Designing a minibinder against a Bet v I/major latex protein domain

The target is a Bet v I/major latex protein domain-containing protein from the plant order Caryophyllales. Its sequence, which may be a single domain of the protein, is: MDHLDWVEGETKLKCDAEKFFEVWSRKSYLVSQLCPHRYPKIELHEGDWDKVGSVHTWTYVCNEVGEHSFVKIRVDEFDGENRCVNYSYEDGAVIKNHYKTLKSKIQVTPQDEGCIVKWHFDYEKMNKNAPDPNLYIDFLLGTAKDIDACLCSA

The binder is a 72-residue minibinder that starts as: MTEKKVIFYIGLTKEFIATNAEGLRDEVEEAKEAGEEPDYDLVIALARQIEKNAKRLEELYEELEEVREENQ

Structure prediction before any mutation:
């Protein structure tokens, strides 16, 4: 395993950990219903949303002029008790052009007030010119904050 | 912002409202079919998004007026 690498990022949310996890991971279509400005469409192709082996397409807004792109992901592991899900990225322009493998993990951890959401990416670049996936973490954290604002009062 | 961009965002904002409203309807309809109370937090969140987007739409139409006046 020569060049497996990782990046991660986290942010604090005001909403309940289980509510955020429900929206993001148990009923992922809700992300597109609440925040179509980030994810215009999230579709289930195989399995069920919260089951190992399920396949989703997440269509996202990739630039300021409103162009769409997508990622196709498979649920590798679903740990509802610890609010942790592992995904493999199987298709999308980012995957096809930059990575031999790209996997993510979301972890939602309760706090005394609110929760912490963290994304961790494990990846192997196709070549040294491929970008690190930090911009995807920034996008995911921004979406989490938008959902948090939707779920919280005022 | 150019007139073309403002018109584009007006269209998108209308679509966001429609998406929020579809989600709200679906949540209530699913609860009704199951004979259960809806998830009130989600219903309220979707309603808030509709309100937020409606206010944004009004602002965009005001901006469209301003841009058209500047292009006279």
């Amino acid at each position: 395993m020569d060049h497996l690498d990782w990046v991660e990022g986290e942010t604090k949310l005001k909403c309940d950990a289980e509510k955020f996890f429900e929206v993001w991971s148990r009923k992922s279509y809700l992300v597109s219903q609440l925040c179509p400005h980030r994810y215009p469409k999230i579709e289930l192709h195989e399995g069920d949303w919260d089951k190992v082996g399920s396949v989703h397409t997440w269509t996202y807004v990739c630039n300021e002029v409103g162009e769409h792109s997508f990622v196709k992901i498979r649920v590798d592991e679903f740990d509802g008790e610890n609010r942790c899900v592992n995904y493999s990225y199987e298709d999308g322009a980012v995957i096809k052009n930059h990575y031999k493998t790209l996997k993510s993990k979301i972890q939602v951890t309760p706090q005394d007030e609110g929760c912490i959401v963290k994304w961790h990416f494990d990846y192997e670049k196709m070549n040294k010119n491929a970008p690190d996936p930090n911009l995807y973490i920034d996008f995911l954290l921004g979406t989490a904050k938008d959902i948090d604002a939707c779920l919280c009062s005022a | 912002m150019t007139e073309k961009k403002v018109i584009f965002y007006i269209g998108l904002t209308k679509e966001f409202i429609a998406t929020n409203a579809e989600g709200l309807r679906d949540e209530v309809e699913e609860a009704k079919e199951a004979g259960e109370e809806p998830d009130y937090d989600l219903v309220i969140a979707l309603a808030r998004q509709i309100e937020k987007n409606a206010k944004r739409l009004e602002e965009l139409y005001e901006e469209l007026e301003e841009v058209r006046e500047e292009n006279q």

The site on the target includes the helical residues K19, L30, Q33, L34, C150 and L151, the loop residues K27, P36, P40 and V65, and H68 on a strand. The complexes described here are computer models, and every outcome is predicted from them rather than measured.

At the start, the binder's first helix lays F8 against target V65, F16 against P36 and H37, and T19 against P36, while Y9 and N20 hydrogen bond to the target backbone at E64 and Q33. In a loop, binder D39 forms a salt bridge with target K19 but lies near the like-charged target E22. The second helix sets L42 on target L30, A45 on C150 and L151, L46 on Q33 and L34, and R48 on S153, and its Q49 hydrogen bonds to the backbone of target L34.

The first design combines T19M, G23H and A45I. Binder T19 rests on target P36, G23 grazes Q33, and A45 sits against C150 and L151. The design scores far below the start. It has no reliably modelled pose, so contacts cannot explain the result, though three larger side chains may crowd the interface.

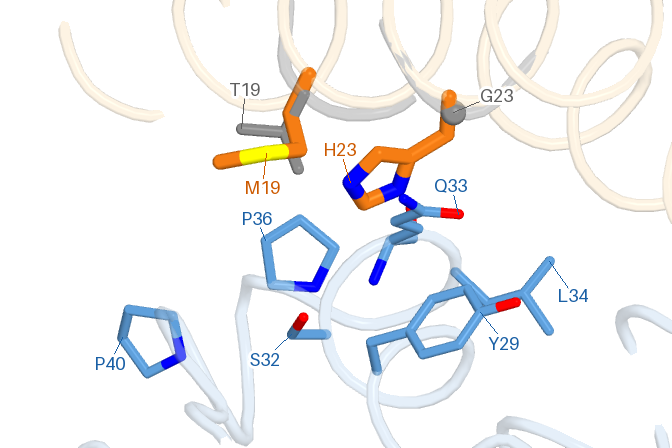
T19M and G23H laid onto the starting pose near target Q33 and P36, with old side chains in gray, new ones in orange and target residues in blue. Throughout, dashed lines are the polar contacts of just the one model drawn; the description keeps to bonds found in a majority of the models.

Q49V replaces the binder glutamine that bonds to the backbone of target L34 and leans on C150. Predicted binding is weaker, and the binder's placement becomes uncertain. A valine side chain cannot make that hydrogen bond, which may help hold the starting pose.

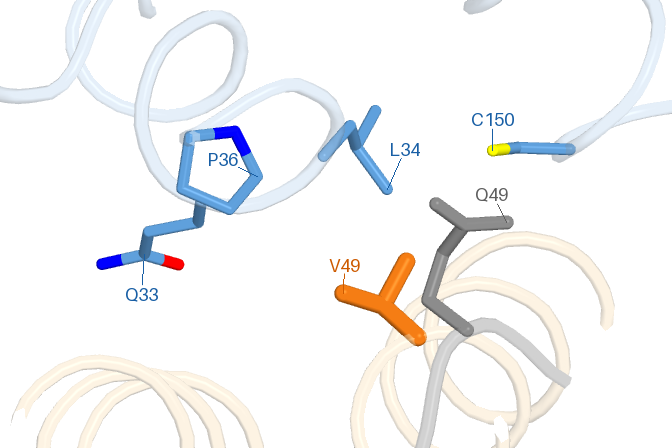
Q49V beside target Q33, L34, P36 and C150.

F8Y, T19N and N20A all lie in the first helix, where the old residues meet target V65, P36 and the backbone of Q33, respectively. This design scores far above the start and becomes the running best, carrying all three swaps forward. The pose shifts. Binder N19 hydrogen bonds to target S32 and Q33, and also meets Q33 through packing and a backbone hydrogen bond, while Y8 only brushes target H68 and A20 only brushes Q33. Binder L12 now reaches target H68, F16 reaches P40, and E27 forms a salt bridge with K27. Binder D39 is no longer near target E22, and Q49 leaves C150. The gain probably reflects this whole rearrangement, and no single swap can be credited.

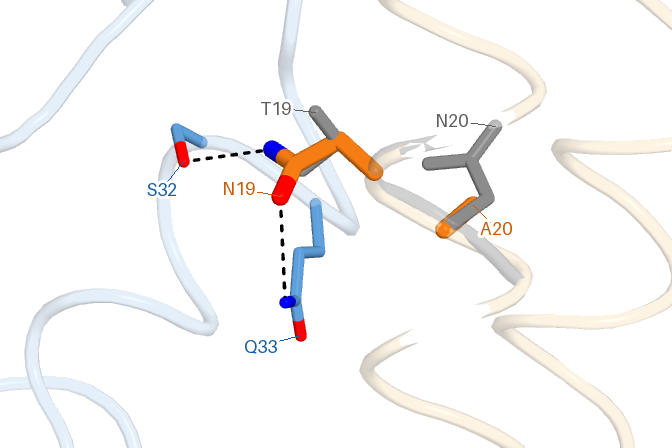
T19N and N20A near target S32 and Q33, with the old binder laid onto the new pose.

E27K reverses the charge of the first-helix glutamate that pairs with target K27. It scores below the running best. The new lysine lies against target L30 but also close to target K27, so an attraction has likely become a repulsion.

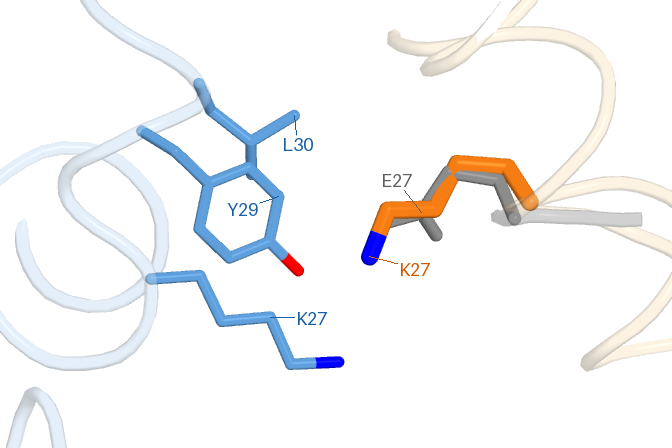
Binder swap E27K with target K27, Y29 and L30.

A21I enlarges a first-helix residue that has no lasting contact with the target. Predicted binding is about the same. The isoleucine also stays clear of the target, which is presumably why it matters so little, and it is not kept.

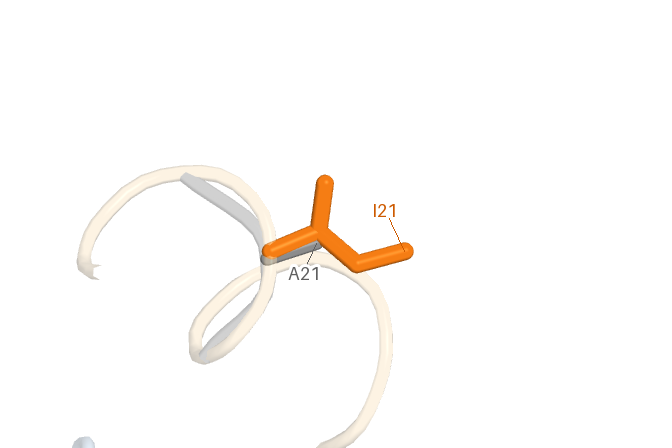
A21I, with no target residue near enough to draw.

Q49L acts on the second-helix glutamine, which in the running best lies against target L34 and bonds to its backbone. Predicted binding is far weaker, and no dependable pose emerges. Leucine gives up the hydrogen bond, and its bulky forked end may fit poorly so close to the target backbone.

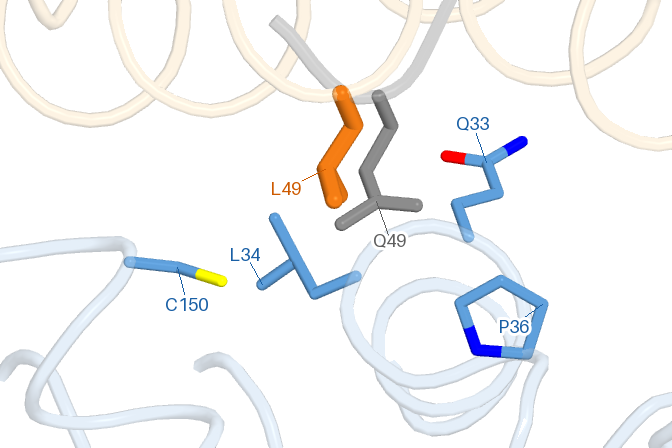
Q49L beside target Q33, L34, P36 and C150.

The next design makes F16H, K32L and K52Q. Binder F16 covers target P36 and P40, while neither lysine has a steady partner on the target. The result scores far below the running best. Binder H16 touches only target P36, N19 loses its packing and a hydrogen bond with Q33, and E27 loses its salt bridge. Proline rings pack well against aromatic faces, so the smaller, more polar histidine is the likeliest cause, though it is not tested alone.

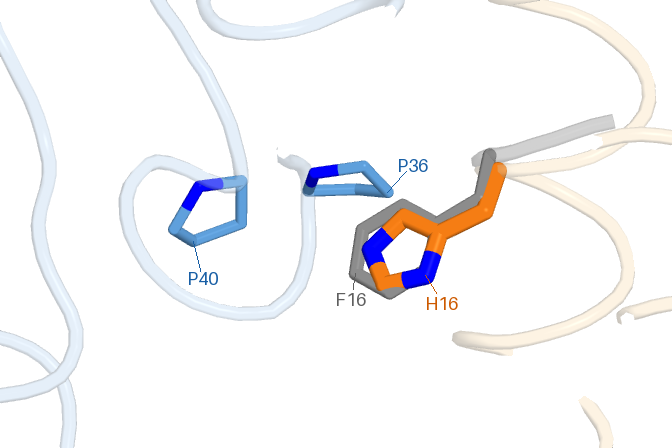
F16H with target P36 and P40.

F16I changes only that phenylalanine over target P36 and P40. Predicted binding is weaker. The isoleucine keeps P36 but misses P40, binder E27 loses its salt bridge, and binder Q49 moves its packing from target L34 to P36. Being hydrophobic seems insufficient here, and spanning both prolines probably takes a broad ring.

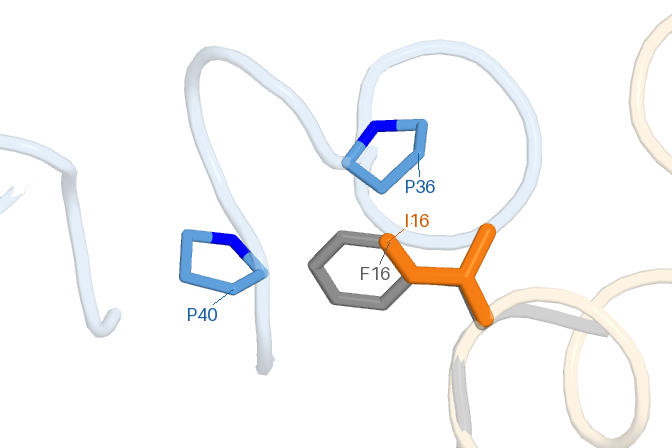
F16I with target P36 and P40.

N19H, D41F and R48H come together. Binder N19 hydrogen bonds to target S32 and Q33, and in the second helix D41 forms a salt bridge with target K19 while R48 skims S153. The design scores far below the running best and cannot be placed with confidence. Disturbing the asparagine's hydrogen bonds and removing the aspartate's charge are both plausible causes.

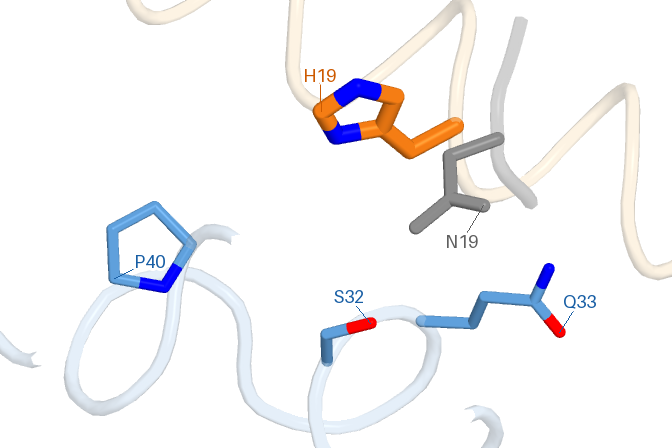
N19H near target S32, Q33 and P40.

E66R reverses a charge on the second helix, at a position with no regular target contact. It scores about level with the running best and is set aside. The arginine finds no partner either, suggesting that charge here has little bearing on the interface.

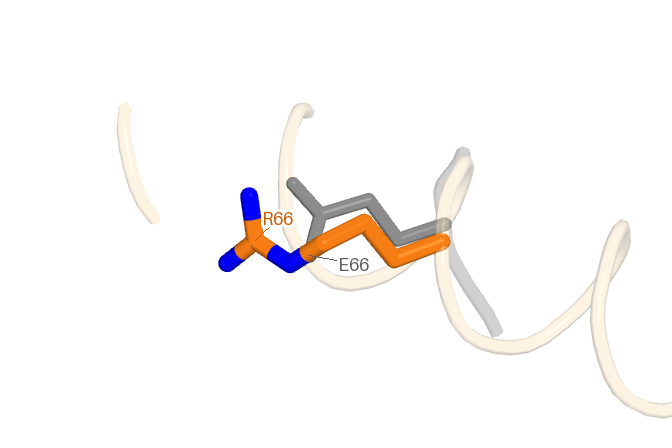
E66R, with no target residue near enough to draw.

Y8L, G23S and R48S alter binder residues that lightly touch target H68, Q33 and S153, respectively. Predicted binding comes out weaker. Binder L8 and S48 make no steady contact, but S23 hydrogen bonds to target Q33, and binder F16, D41 and L46 gain packing on target Q33, L151 and L30. Meanwhile binder L12 leaves target H68, F16 leaves P40, and N19 loses its bond to S32. The lost contacts apparently outweigh the new ones, although the responsible swap is unclear.

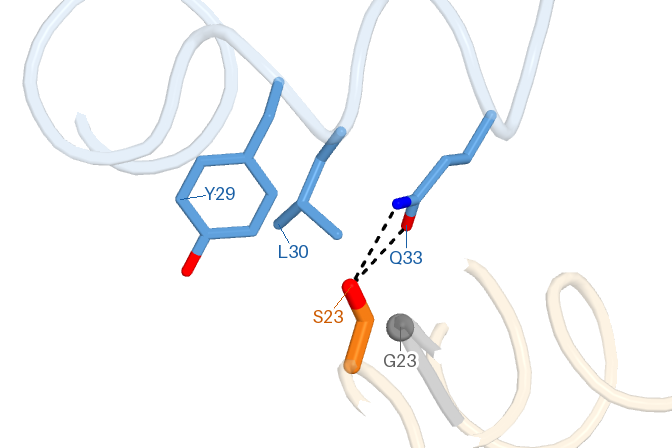
G23S near target Y29, L30 and Q33.

K52L puts a hydrophobic side chain in place of a second-helix lysine that does not engage the target. Predicted binding is essentially unchanged, and the running best stands. The leucine makes no steady contact either. Binder E27 loses its salt bridge in this model, a change that the local contacts do not explain.

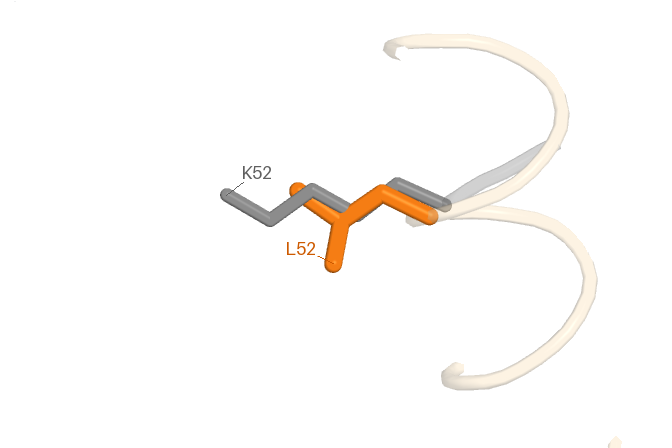
K52L, with no target residue near enough to draw.

Another design joins I7E, F16T and Q49A. Binder I7 has no steady target contact, F16 lies across target P36 and P40, and Q49 bonds to and rests on target L34. It scores far below the running best, with no trustworthy pose. Shrinking an interface residue on each helix probably removes too much packing at once.

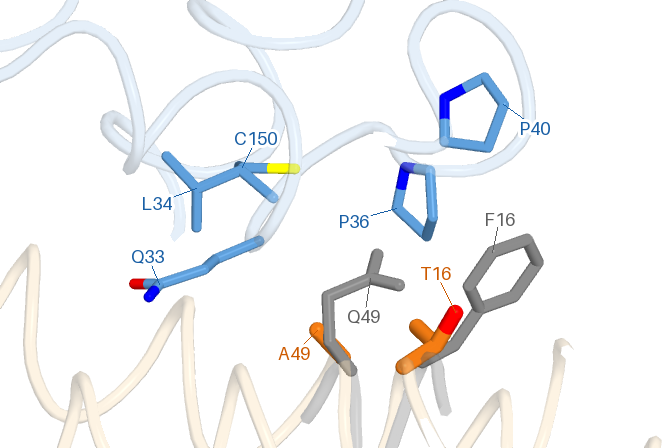
F16T and Q49A with target L34, P36 and P40.

Q49V is now made on the running best, where the glutamine holds target L34 by packing and a hydrogen bond to its backbone. Predicted binding is stronger, and the swap is carried forward in the new running best. Binder V49 nestles against target L34 and P36. The same swap scores below its parent when made on the starting design, so its value depends on the other swaps. The shifted pose probably lets a short, branched side chain fit well enough to outweigh the lost hydrogen bond, where the longer leucine does not.

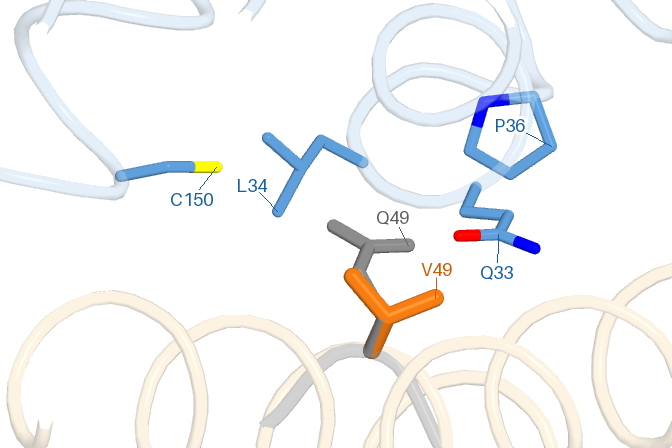
Q49V beside target Q33, L34, P36 and C150.

I44T, V49A and E58K all fall in the second helix, and of the old residues only V49 steadily meets the target, at L34 and P36. This design scores below the running best. Binder A49 scarcely reaches target Q33 and L34, L42 loses target L151, and L46 gains target L30. Alanine is probably too small to fill the valine's space, though the other swaps may contribute.

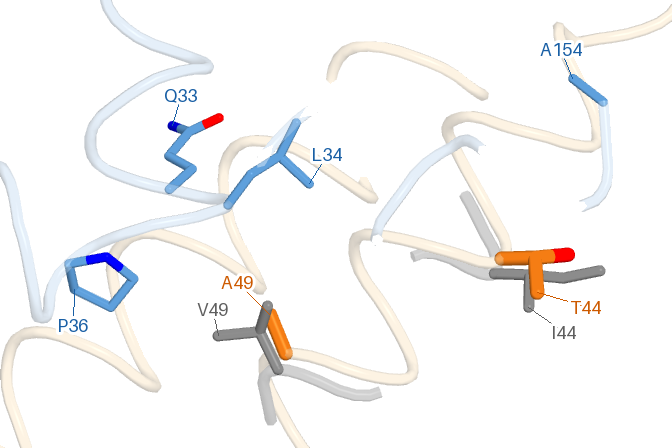
V49A and I44T with target Q33, L34, P36 and A154.

L12F replaces the first-helix leucine that rests on target H68. Predicted binding is weaker. The phenylalanine rests on the same histidine, so the contacts offer no explanation.

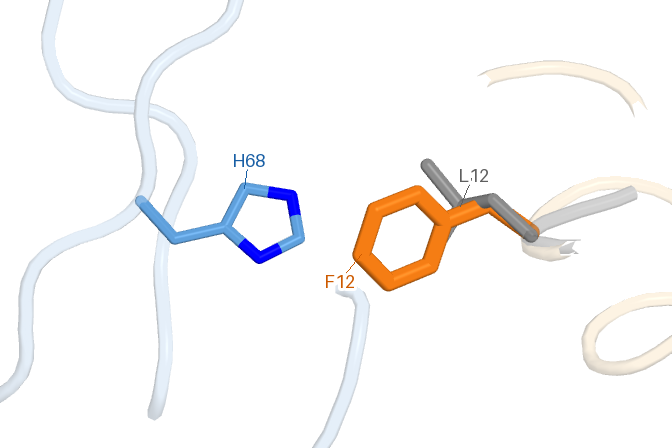
L12F with target H68.

L12S, G23H and D41F change the binder's leucine on target H68, its glycine near Q33 and its aspartate paired with K19. The design scores far below the running best, and its pose is unresolved. Lost packing, crowding and a lost salt bridge could each contribute. G23H and D41F each appear in another design with far weaker predicted binding, but neither is tried alone.

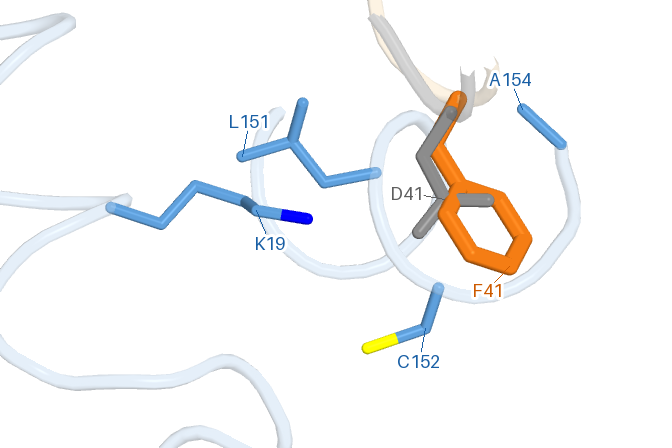
D41F near target K19, L151, C152 and A154.

The best design overall carries F8Y, T19N, N20A and Q49V. It scores far above the start, and its interface is modelled with confidence. Its sequence is: MTEKKVIYYIGLTKEFIANAAEGLRDEVEEAKEAGEEPDYDLVIALARVIEKNAKRLEELYEELEEVREENQ

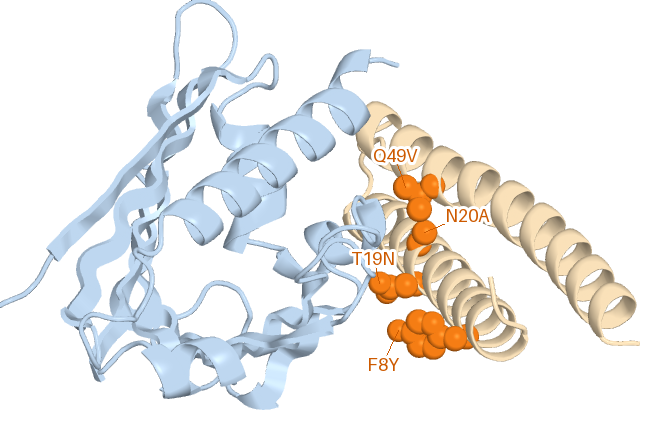
The whole final complex, with the target in pale blue, the binder in pale orange and the side chains changed from the start as orange spheres.

The predictions favor a binder that covers the target's prolines and leucines with closely fitting hydrophobic side chains. On the first helix, that means phenylalanine at 16 across target P36 and P40, and leucine at 12 on H68. On the second, binder L42 covers target L30, L34 and L151, A45 meets C150, L46 meets Q33 and L34, and a compact valine at 49 fits against L34 and P36. That valine is favored in the pose that comes with binder Y8, N19 and A20, where N19 keeps a backbone hydrogen bond to target Q33. Around this patch, acidic side chains meet the target's lysines, with binder E27 and E30 at target K27, and binder D39 and D41 at target K19.

The predictions disfavor lysine at binder position 27, isoleucine at 16, phenylalanine at 12 and leucine at 49. Less certainly, because the swaps come in groups, they also argue against smaller polar residues at 16, alanine at 49, larger residues at 19, 23 and 45, and giving up the acid at 41.